Client: The target is acyl carrier protein from Streptomyces.

Target sequence: MTASDLDHGNPAPRTAGSSPDEVRAWLIDCVAEHVRLPAEEIAPETPLAAYGLDSITAVSISIRIEDHFAITLDANAMWDHPTVAALAEMLSGRLLSAA

Starting binder: SSEVYAELELERDGLTVTARFYKDSRTLTVQLNDEKEVEFRDVYKIEEIQKRLKEKVEELIEENGEKDFERIIAEILLDLTRFLRKINQ

Predicted complex (target, then binder):
């Protein structure tokens, strides 16, 4: 794993504002890419640790989330919200509160 | 191209951090415990990076009674990534 996985260069920040279902779908695809599974194998209620997520992968996903939704995450977000469903709910709440 | 210009090694309460700066490629590599090595390119301000990294390690080790090193390592890497993005702007 290289630093380029943690620093994705210069992707343009994407505006937030997807529906809760779109946030969940995006997260499923993001997680699937990082753990190298088909998206249909990512169950929203399964703890992410069950897919073999390590510290480096968690950081990579966190950075991808920050860049995509233009937000700043707590370093513990992936541990405090350890499923796609929980993470999507937290992100959807953050996006509704953002002005 | 593989000459190490500077190195920082820290060990604190079971956390081992090795940071190496390579002169010819302007590359920083960081390894925390037995995790895979992480590489950052186009790195400058080596002394500030060493200081930031040492301060963050010491802060997190002091704050955590029972050490959850997975979380500590993630927080260090996220902080470093954000710091490097800031100083490159």

Consultant: All structures and outcomes discussed here are computed predictions, not laboratory measurements.

Client: What happens when the binder takes Glu70 to Met, Leu77 to Phe and Arg82 to Val?

Consultant: Predicted affinity is far lower, so the starting design remains the reference, our best so far. On the binder's second helix, Glu70 makes a backbone hydrogen bond to target Ser55, Leu77 rests on target Val59, and Arg82 forms a salt bridge with target Glu66. Valine cannot form that bridge, but this candidate has no reliable placement, and no single swap can be blamed.

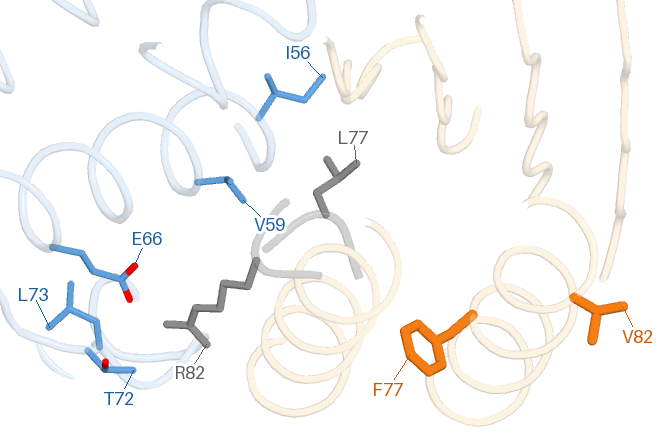
Arg82 to Val and Leu77 to Phe overlaid on the earlier pose, with old side chains gray, new ones orange, and target residues including Val59 and Glu66 blue. Only one of the repeated predictions is pictured each time, with dashes for its possible hydrogen bonds; a bond that most other predictions lack is treated as absent in the text.

Client: How about Lys36 to Tyr, Glu70 to Met and Arg82 to Tyr?

Consultant: The calculation strongly disfavors them. Lys36, in a binder loop, only grazes target Ile56, whereas Arg82 both pairs with target Glu66 and hydrogen-bonds to the backbone of target Leu73. Losing its charge may matter, though the new complex is too uncertain to tell.

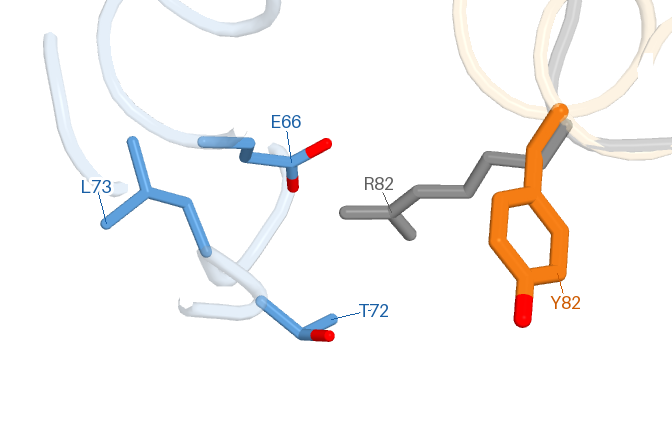
Arg82 to Tyr overlaid on the earlier pose, near target Glu66 and Leu73.

Client: And Glu70 to Ile alone?

Consultant: That is predicted to diminish binding. Glu70 bonds to target Ser55 through its backbone, which isoleucine could also do. With no dependable pose for the candidate, the contacts leave the drop unexplained.

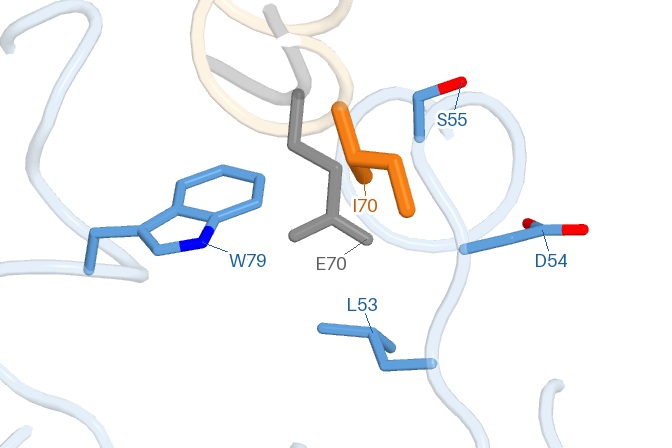
Glu70 to Ile beside target Asp54, Ser55 and Trp79.

Client: What about Leu28 to Phe, Lys36 to Glu, Glu75 to Phe and Thr81 to Ile?

Consultant: Predicted affinity is much lower. In the reference, Glu75 lies against target Ala75 and Thr81 against target Ile63, while Leu28, on the binder's third strand, has no lasting contact. Larger side chains might crowd the interface or the binder's fold, but no trustworthy pose emerges.

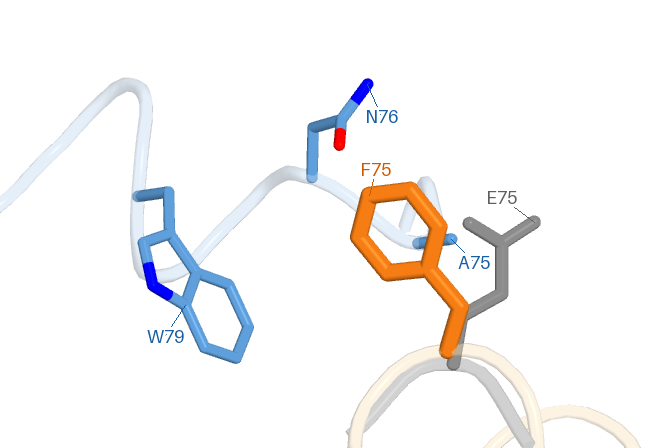
Glu75 to Phe with target Ala75, Asn76 and Trp79.

Client: Suppose the swaps are Glu39 to Trp, Ala74 to Leu and Arg82 to Phe?

Consultant: They are predicted to diminish binding sharply. Glu39, on the binder's fourth strand, does not steadily engage the target, but Ala74 sits against target Trp79. Leucine may be too large there, and phenylalanine cannot replace Arg82's salt bridge. Both explanations are inferences, since the candidate's placement is unresolved.

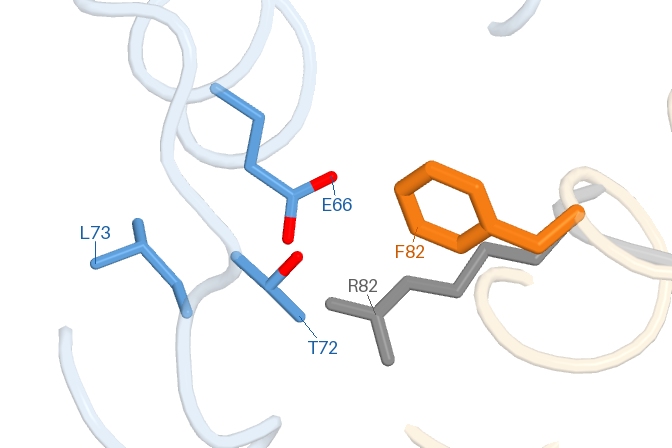
Arg82 to Phe overlaid on the earlier pose, near target Glu66 and Leu73.

Client: How do Glu37 to Gln, Phe40 to Trp, Glu70 to Arg and Arg71 to Gln fare?

Consultant: The set is heavily disfavored by the calculation. Binder positions 37 and 40 have no stable contacts in the reference, but Arg71 leans on target Trp79 and pairs with target Asp80. Neutral glutamine gives up that charge attraction, a possible cost that the uncertain pose cannot confirm.

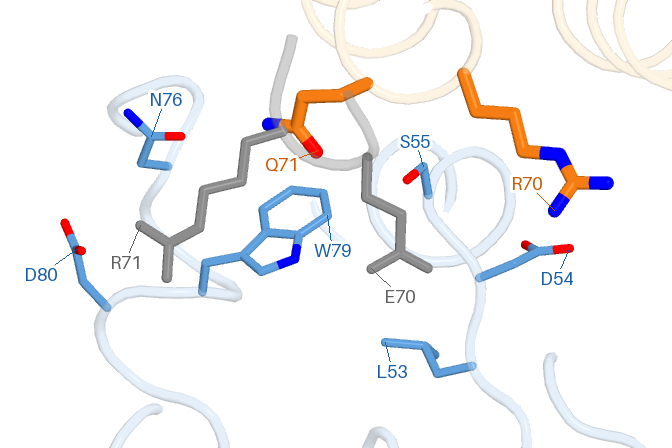
Arg71 to Gln and Glu70 to Arg near target Ser55, Trp79 and Asp80.

Client: What of Tyr5 to Leu, Gln50 to Leu, Lys51 to Glu and Glu75 to Val?

Consultant: Predicted affinity is far higher, and this candidate becomes the reference. Val75 keeps the contact with target Ala75, and binder Leu78 now also reaches target Ser62. Valine plausibly suits alanine's methyl group better than a charged glutamate does. The other swaps, on the first strand and first helix, make no steady target contact but could affect the fold, so the credit belongs to the group.

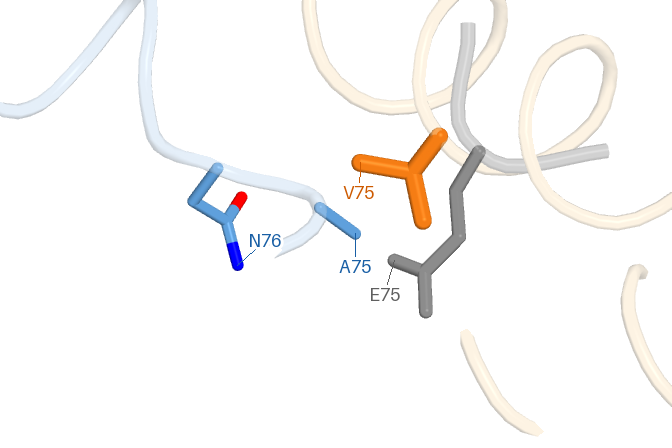
Glu75 to Val beside target Ala75 and Asn76.

Client: From there, what do Glu35 to Gln, Phe69 to Ser, Ile73 to Leu and Arg85 to Phe do?

Consultant: They are predicted to diminish binding greatly. Phe85 touches target Ile63 but forfeits arginine's salt bridge with target Asp67. Binder Ser69 loses a faint contact with target Ser55, which binder Leu73 still meets. Gln35 removes a negative charge near target Asp54, yet any relief seems outweighed by the losses.

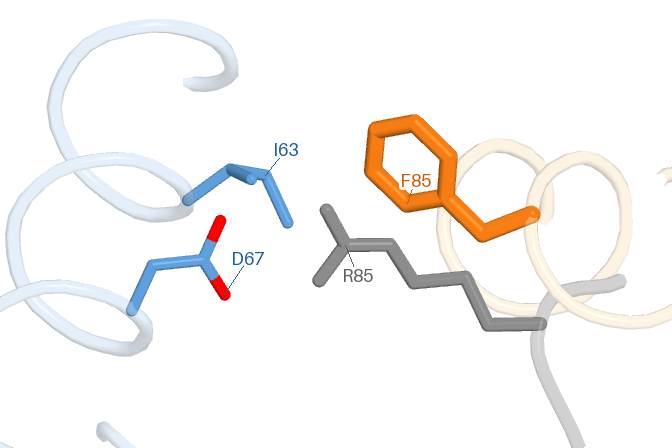
Arg85 to Phe with target Ile63 and Asp67.

Client: What does Glu70 to Ile do on this reference?

Consultant: Here it is predicted to boost binding, and it is carried forward. Ile70 retains the backbone hydrogen bond to target Ser55 and adds packing against target Asp54. Removing a carboxylate beside that aspartate may help too. Because the same swap is disfavored in the starting design, its value evidently depends on the rest of the binder.

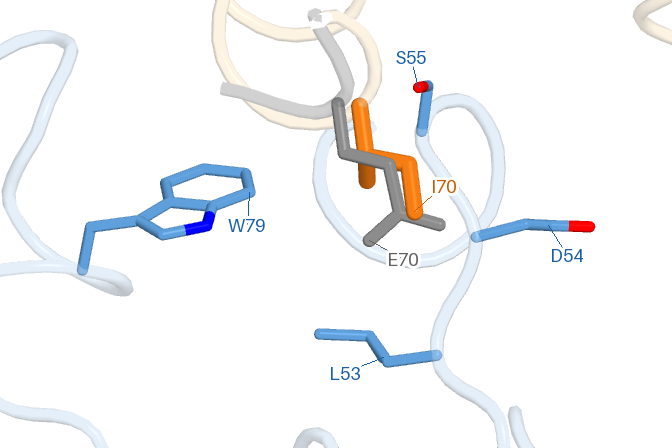
Glu70 to Ile among target Leu53, Asp54, Ser55 and Trp79.

Client: And Ala74 to Ser?

Consultant: The calculation strongly disfavors it. Ser74 still sits against target Ser55 and Trp79, but surrounding contacts rearrange: binder Ile70 leaves target Asp54, and target Ile56 exchanges binder Val38 for Glu51 and Lys54. A hydroxyl may be costly to bury in this snug spot without a hydrogen-bond partner.

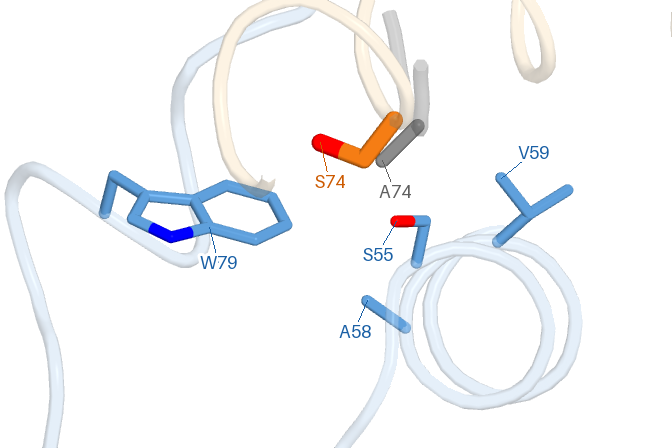
Ala74 to Ser near target Ser55, Val59 and Trp79.

Client: How does Ile70 to Ala compare?

Consultant: Its predicted affinity is far lower. Ala70 preserves the backbone bond to target Ser55 but loses the packing on target Asp54, and the binder shifts. Isoleucine's bulk probably helps seat the helix in this reference, so merely lacking a charge is not enough.

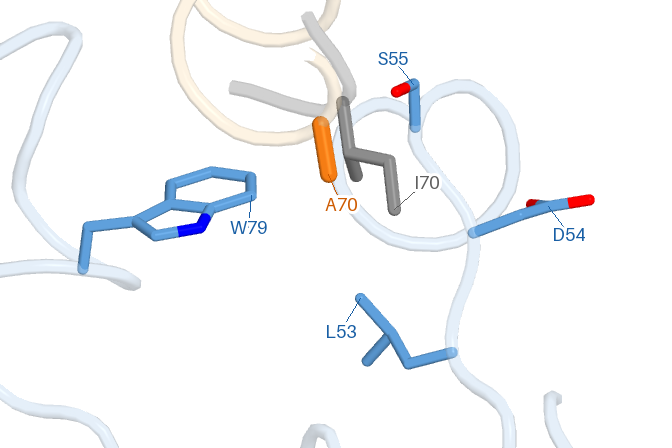
Ile70 to Ala beside target Asp54, Ser55 and Trp79.

Client: What about Ile70 to Glu, Ile73 to Leu, Leu78 to Phe and Arg82 to Lys?

Consultant: Together they are predicted to diminish binding severely. Glu70 gains hydrogen bonds to target Ser55, Phe78 spreads onto target Glu66 and Leu73, and Lys82 keeps the salt bridge, so a longer list of contacts guarantees nothing. Undoing Ile70 probably contributes, and the aromatic ring may fit less comfortably than leucine.

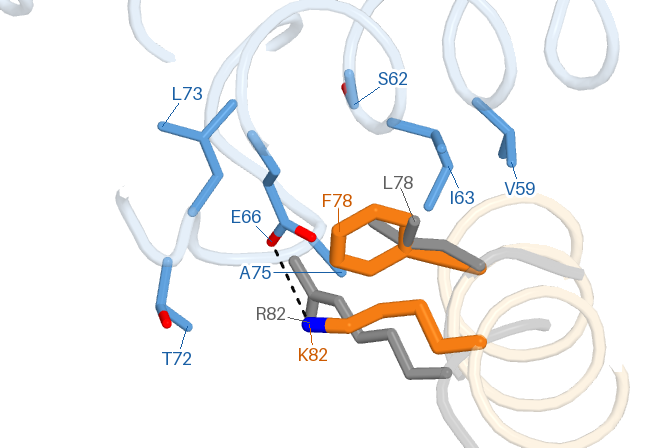
Leu78 to Phe and Arg82 to Lys with target Val59, Ile63, Glu66 and Leu73.

Client: And Asp68 to Phe, Arg71 to Trp, Ala74 to His and Leu78 to Met?

Consultant: This candidate is strongly disfavored by the calculation. In the reference, binder Asp68 brushes target Trp79, Arg71 and Ala74 rest on it, and Arg71 hydrogen-bonds to target Asn76. Leu78 covers target Val59, Ser62, Ile63 and Ala75. New rings around the tryptophan might overcrowd it, though there is no credible pose to check.

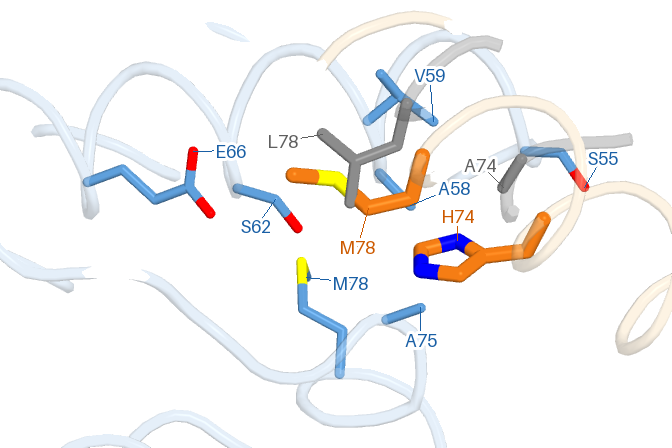
Leu78 to Met and Ala74 to His near target Ser55, Val59, Ser62 and Ala75.

Client: What does Val75 to Leu do?

Consultant: Predicted affinity is essentially unchanged, and the reference keeps valine. Leucine also contacts target Ala75, although binder Leu78 slips off target Ser62. Either aliphatic side chain appears acceptable here.

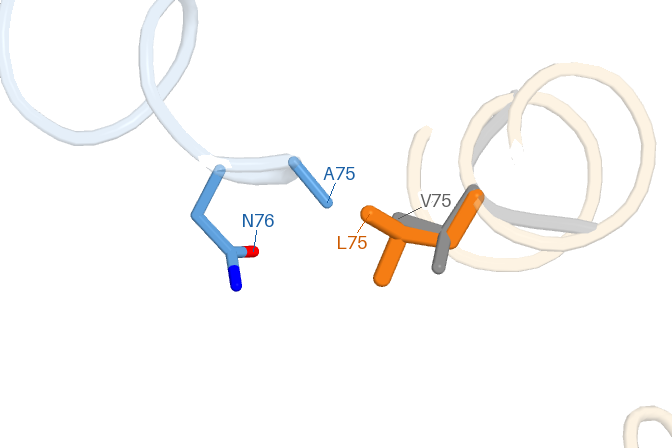
Val75 to Leu by target Ala75 and Asn76, with the old binder overlaid on the new pose.

Client: How about Glu11 to Val, Tyr44 to Thr and Ile73 to Thr?

Consultant: The calculation favors them, making this the new reference. Binder positions 11, on the first strand, and 44, in a loop, have no persistent target contact, while Thr73 stays against target Ser55. Binder Lys54 replaces Val38 on target Ile56, and Thr81 gains target Val59. Meanwhile, Ile70 loses its backbone bond and Leu78 leaves target Ala75. A smaller, polar threonine may suit the serine, but its effect is not isolated.

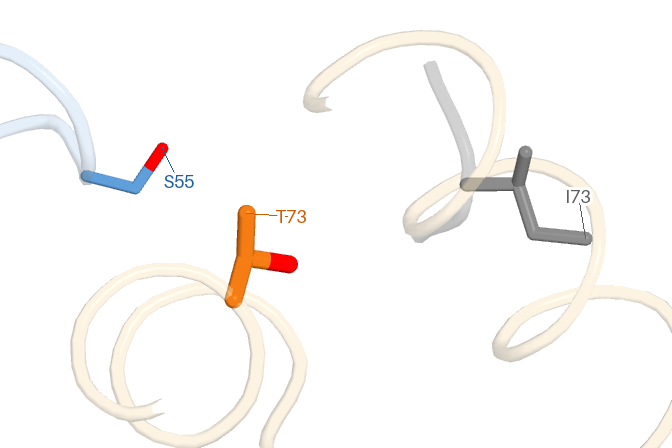
Ile73 to Thr by target Ser55, with the old binder overlaid on the new pose.

Client: And Thr16 to Pro?

Consultant: Predicted binding stays about level, so the swap is not kept. Neither residue holds a contact with the target from this site on the second strand. Proline often disrupts strands, but no penalty is apparent here.

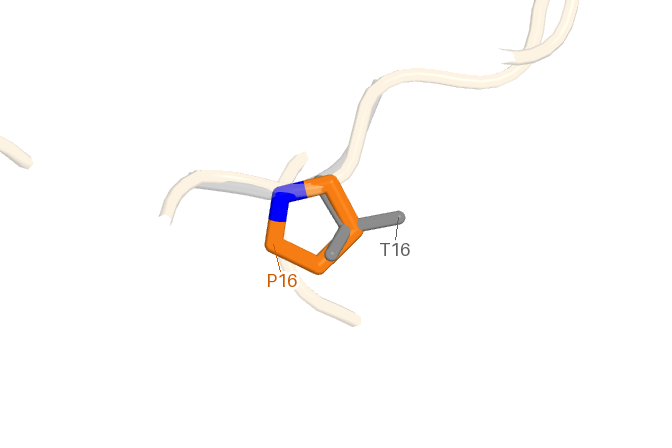
Thr16 to Pro, with no target residue near enough to draw.

Client: What happens with Arg82 to Lys alone?

Consultant: The calculation has no clear preference, and arginine stays. Lysine maintains the salt bridge with target Glu66 and touches target Ile63, while giving up the bond to the backbone of target Leu73. Binder Leu78 also regains target Ala75. The positive charge seems to matter more than which residue supplies it.

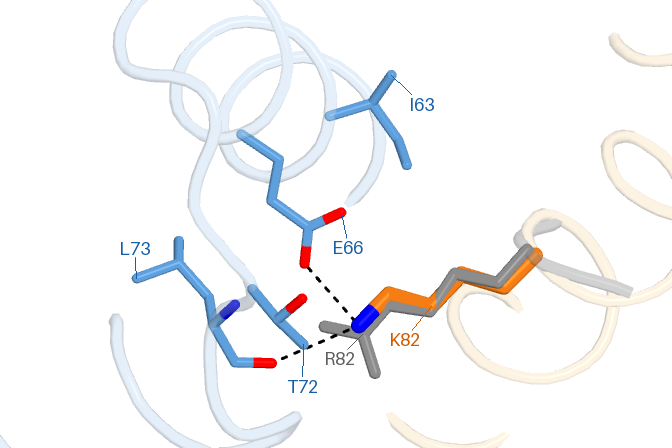
Arg82 to Lys with target Ile63, Glu66 and Leu73.

Client: And Arg85 to His?

Consultant: Predicted affinity is lower. The salt bridge with target Asp67 disappears, and His85 finds no steady partner, presumably because it is shorter and mostly uncharged. Other contacts reshuffle: binder Thr73 leaves target Ser55, for example, while binder Glu35 and Ile70 gain hydrogen bonds to it.

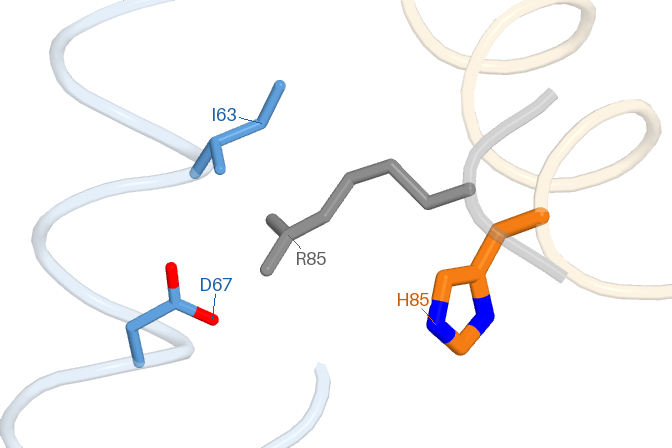
Arg85 to His beside target Ile63 and Asp67.

Client: What about Glu51 to Arg, Arg82 to Glu and Arg85 to Ile?

Consultant: These are predicted to diminish binding by a wide margin. Glu51 rests on target Ile56 in the reference, and the arginines pair with target Glu66 and Asp67. Removing both positive charges and facing that acidic patch with glutamate is a likely cause, although the candidate cannot be placed with confidence.

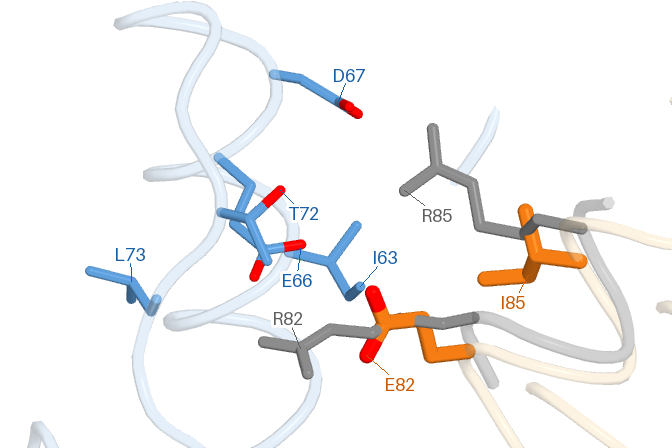
Arg82 to Glu and Arg85 to Ile overlaid on the earlier pose, near target Glu66 and Asp67.

Client: Which design comes out best overall?

Consultant: It is this one: SSEVLAELELVRDGLTVTARFYKDSRTLTVQLNDEKEVEFRDVTKIEEILERLKEKVEELIEENGEKDFIRITAVILLDLTRFLRKINQ

It carries Tyr5 to Leu, Glu11 to Val, Tyr44 to Thr, Gln50 to Leu, Lys51 to Glu, Glu70 to Ile, Ile73 to Thr and Glu75 to Val. Its predicted affinity is far higher than the starting design's, and its interface is modelled with confidence.

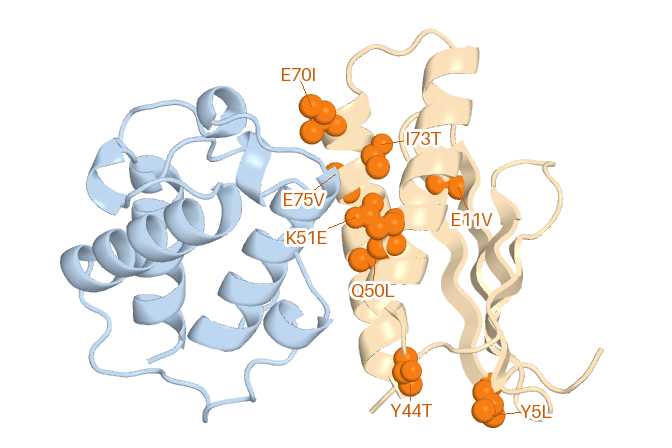
The whole final complex, with the target pale blue, the binder pale orange and side chains that differ from the start as orange spheres.

Client: So what does this target want from a binder?

Consultant: The predictions favor a second helix with compact, largely nonpolar packing followed by positive charge. Binder Ala74, against target Ser55 and Trp79, is best left small and nonpolar. Position 75 takes valine or leucine against target Ala75, and Leu78 and Thr81 cover target Val59 and Ile63. Isoleucine is preferred at 70, beside target Asp54, though only after the group of swaps that includes Val75. Threonine at 73 is favored as part of its own group.

The target's Glu66 and Asp67 call for arginine or lysine at binder position 82 and arginine at 85. Binder Arg71 holds target Asn76 and Trp79. From the first helix, Glu51 and Lys54 meet target Ile56, and Glu47 reaches target Thr2 and Ala3.

The predictions argue against serine at 74, alanine at 70 and histidine at 85. Removing the positive charge at 82 and adding aromatic bulk along the second helix also look risky, although that evidence comes only from combined swaps.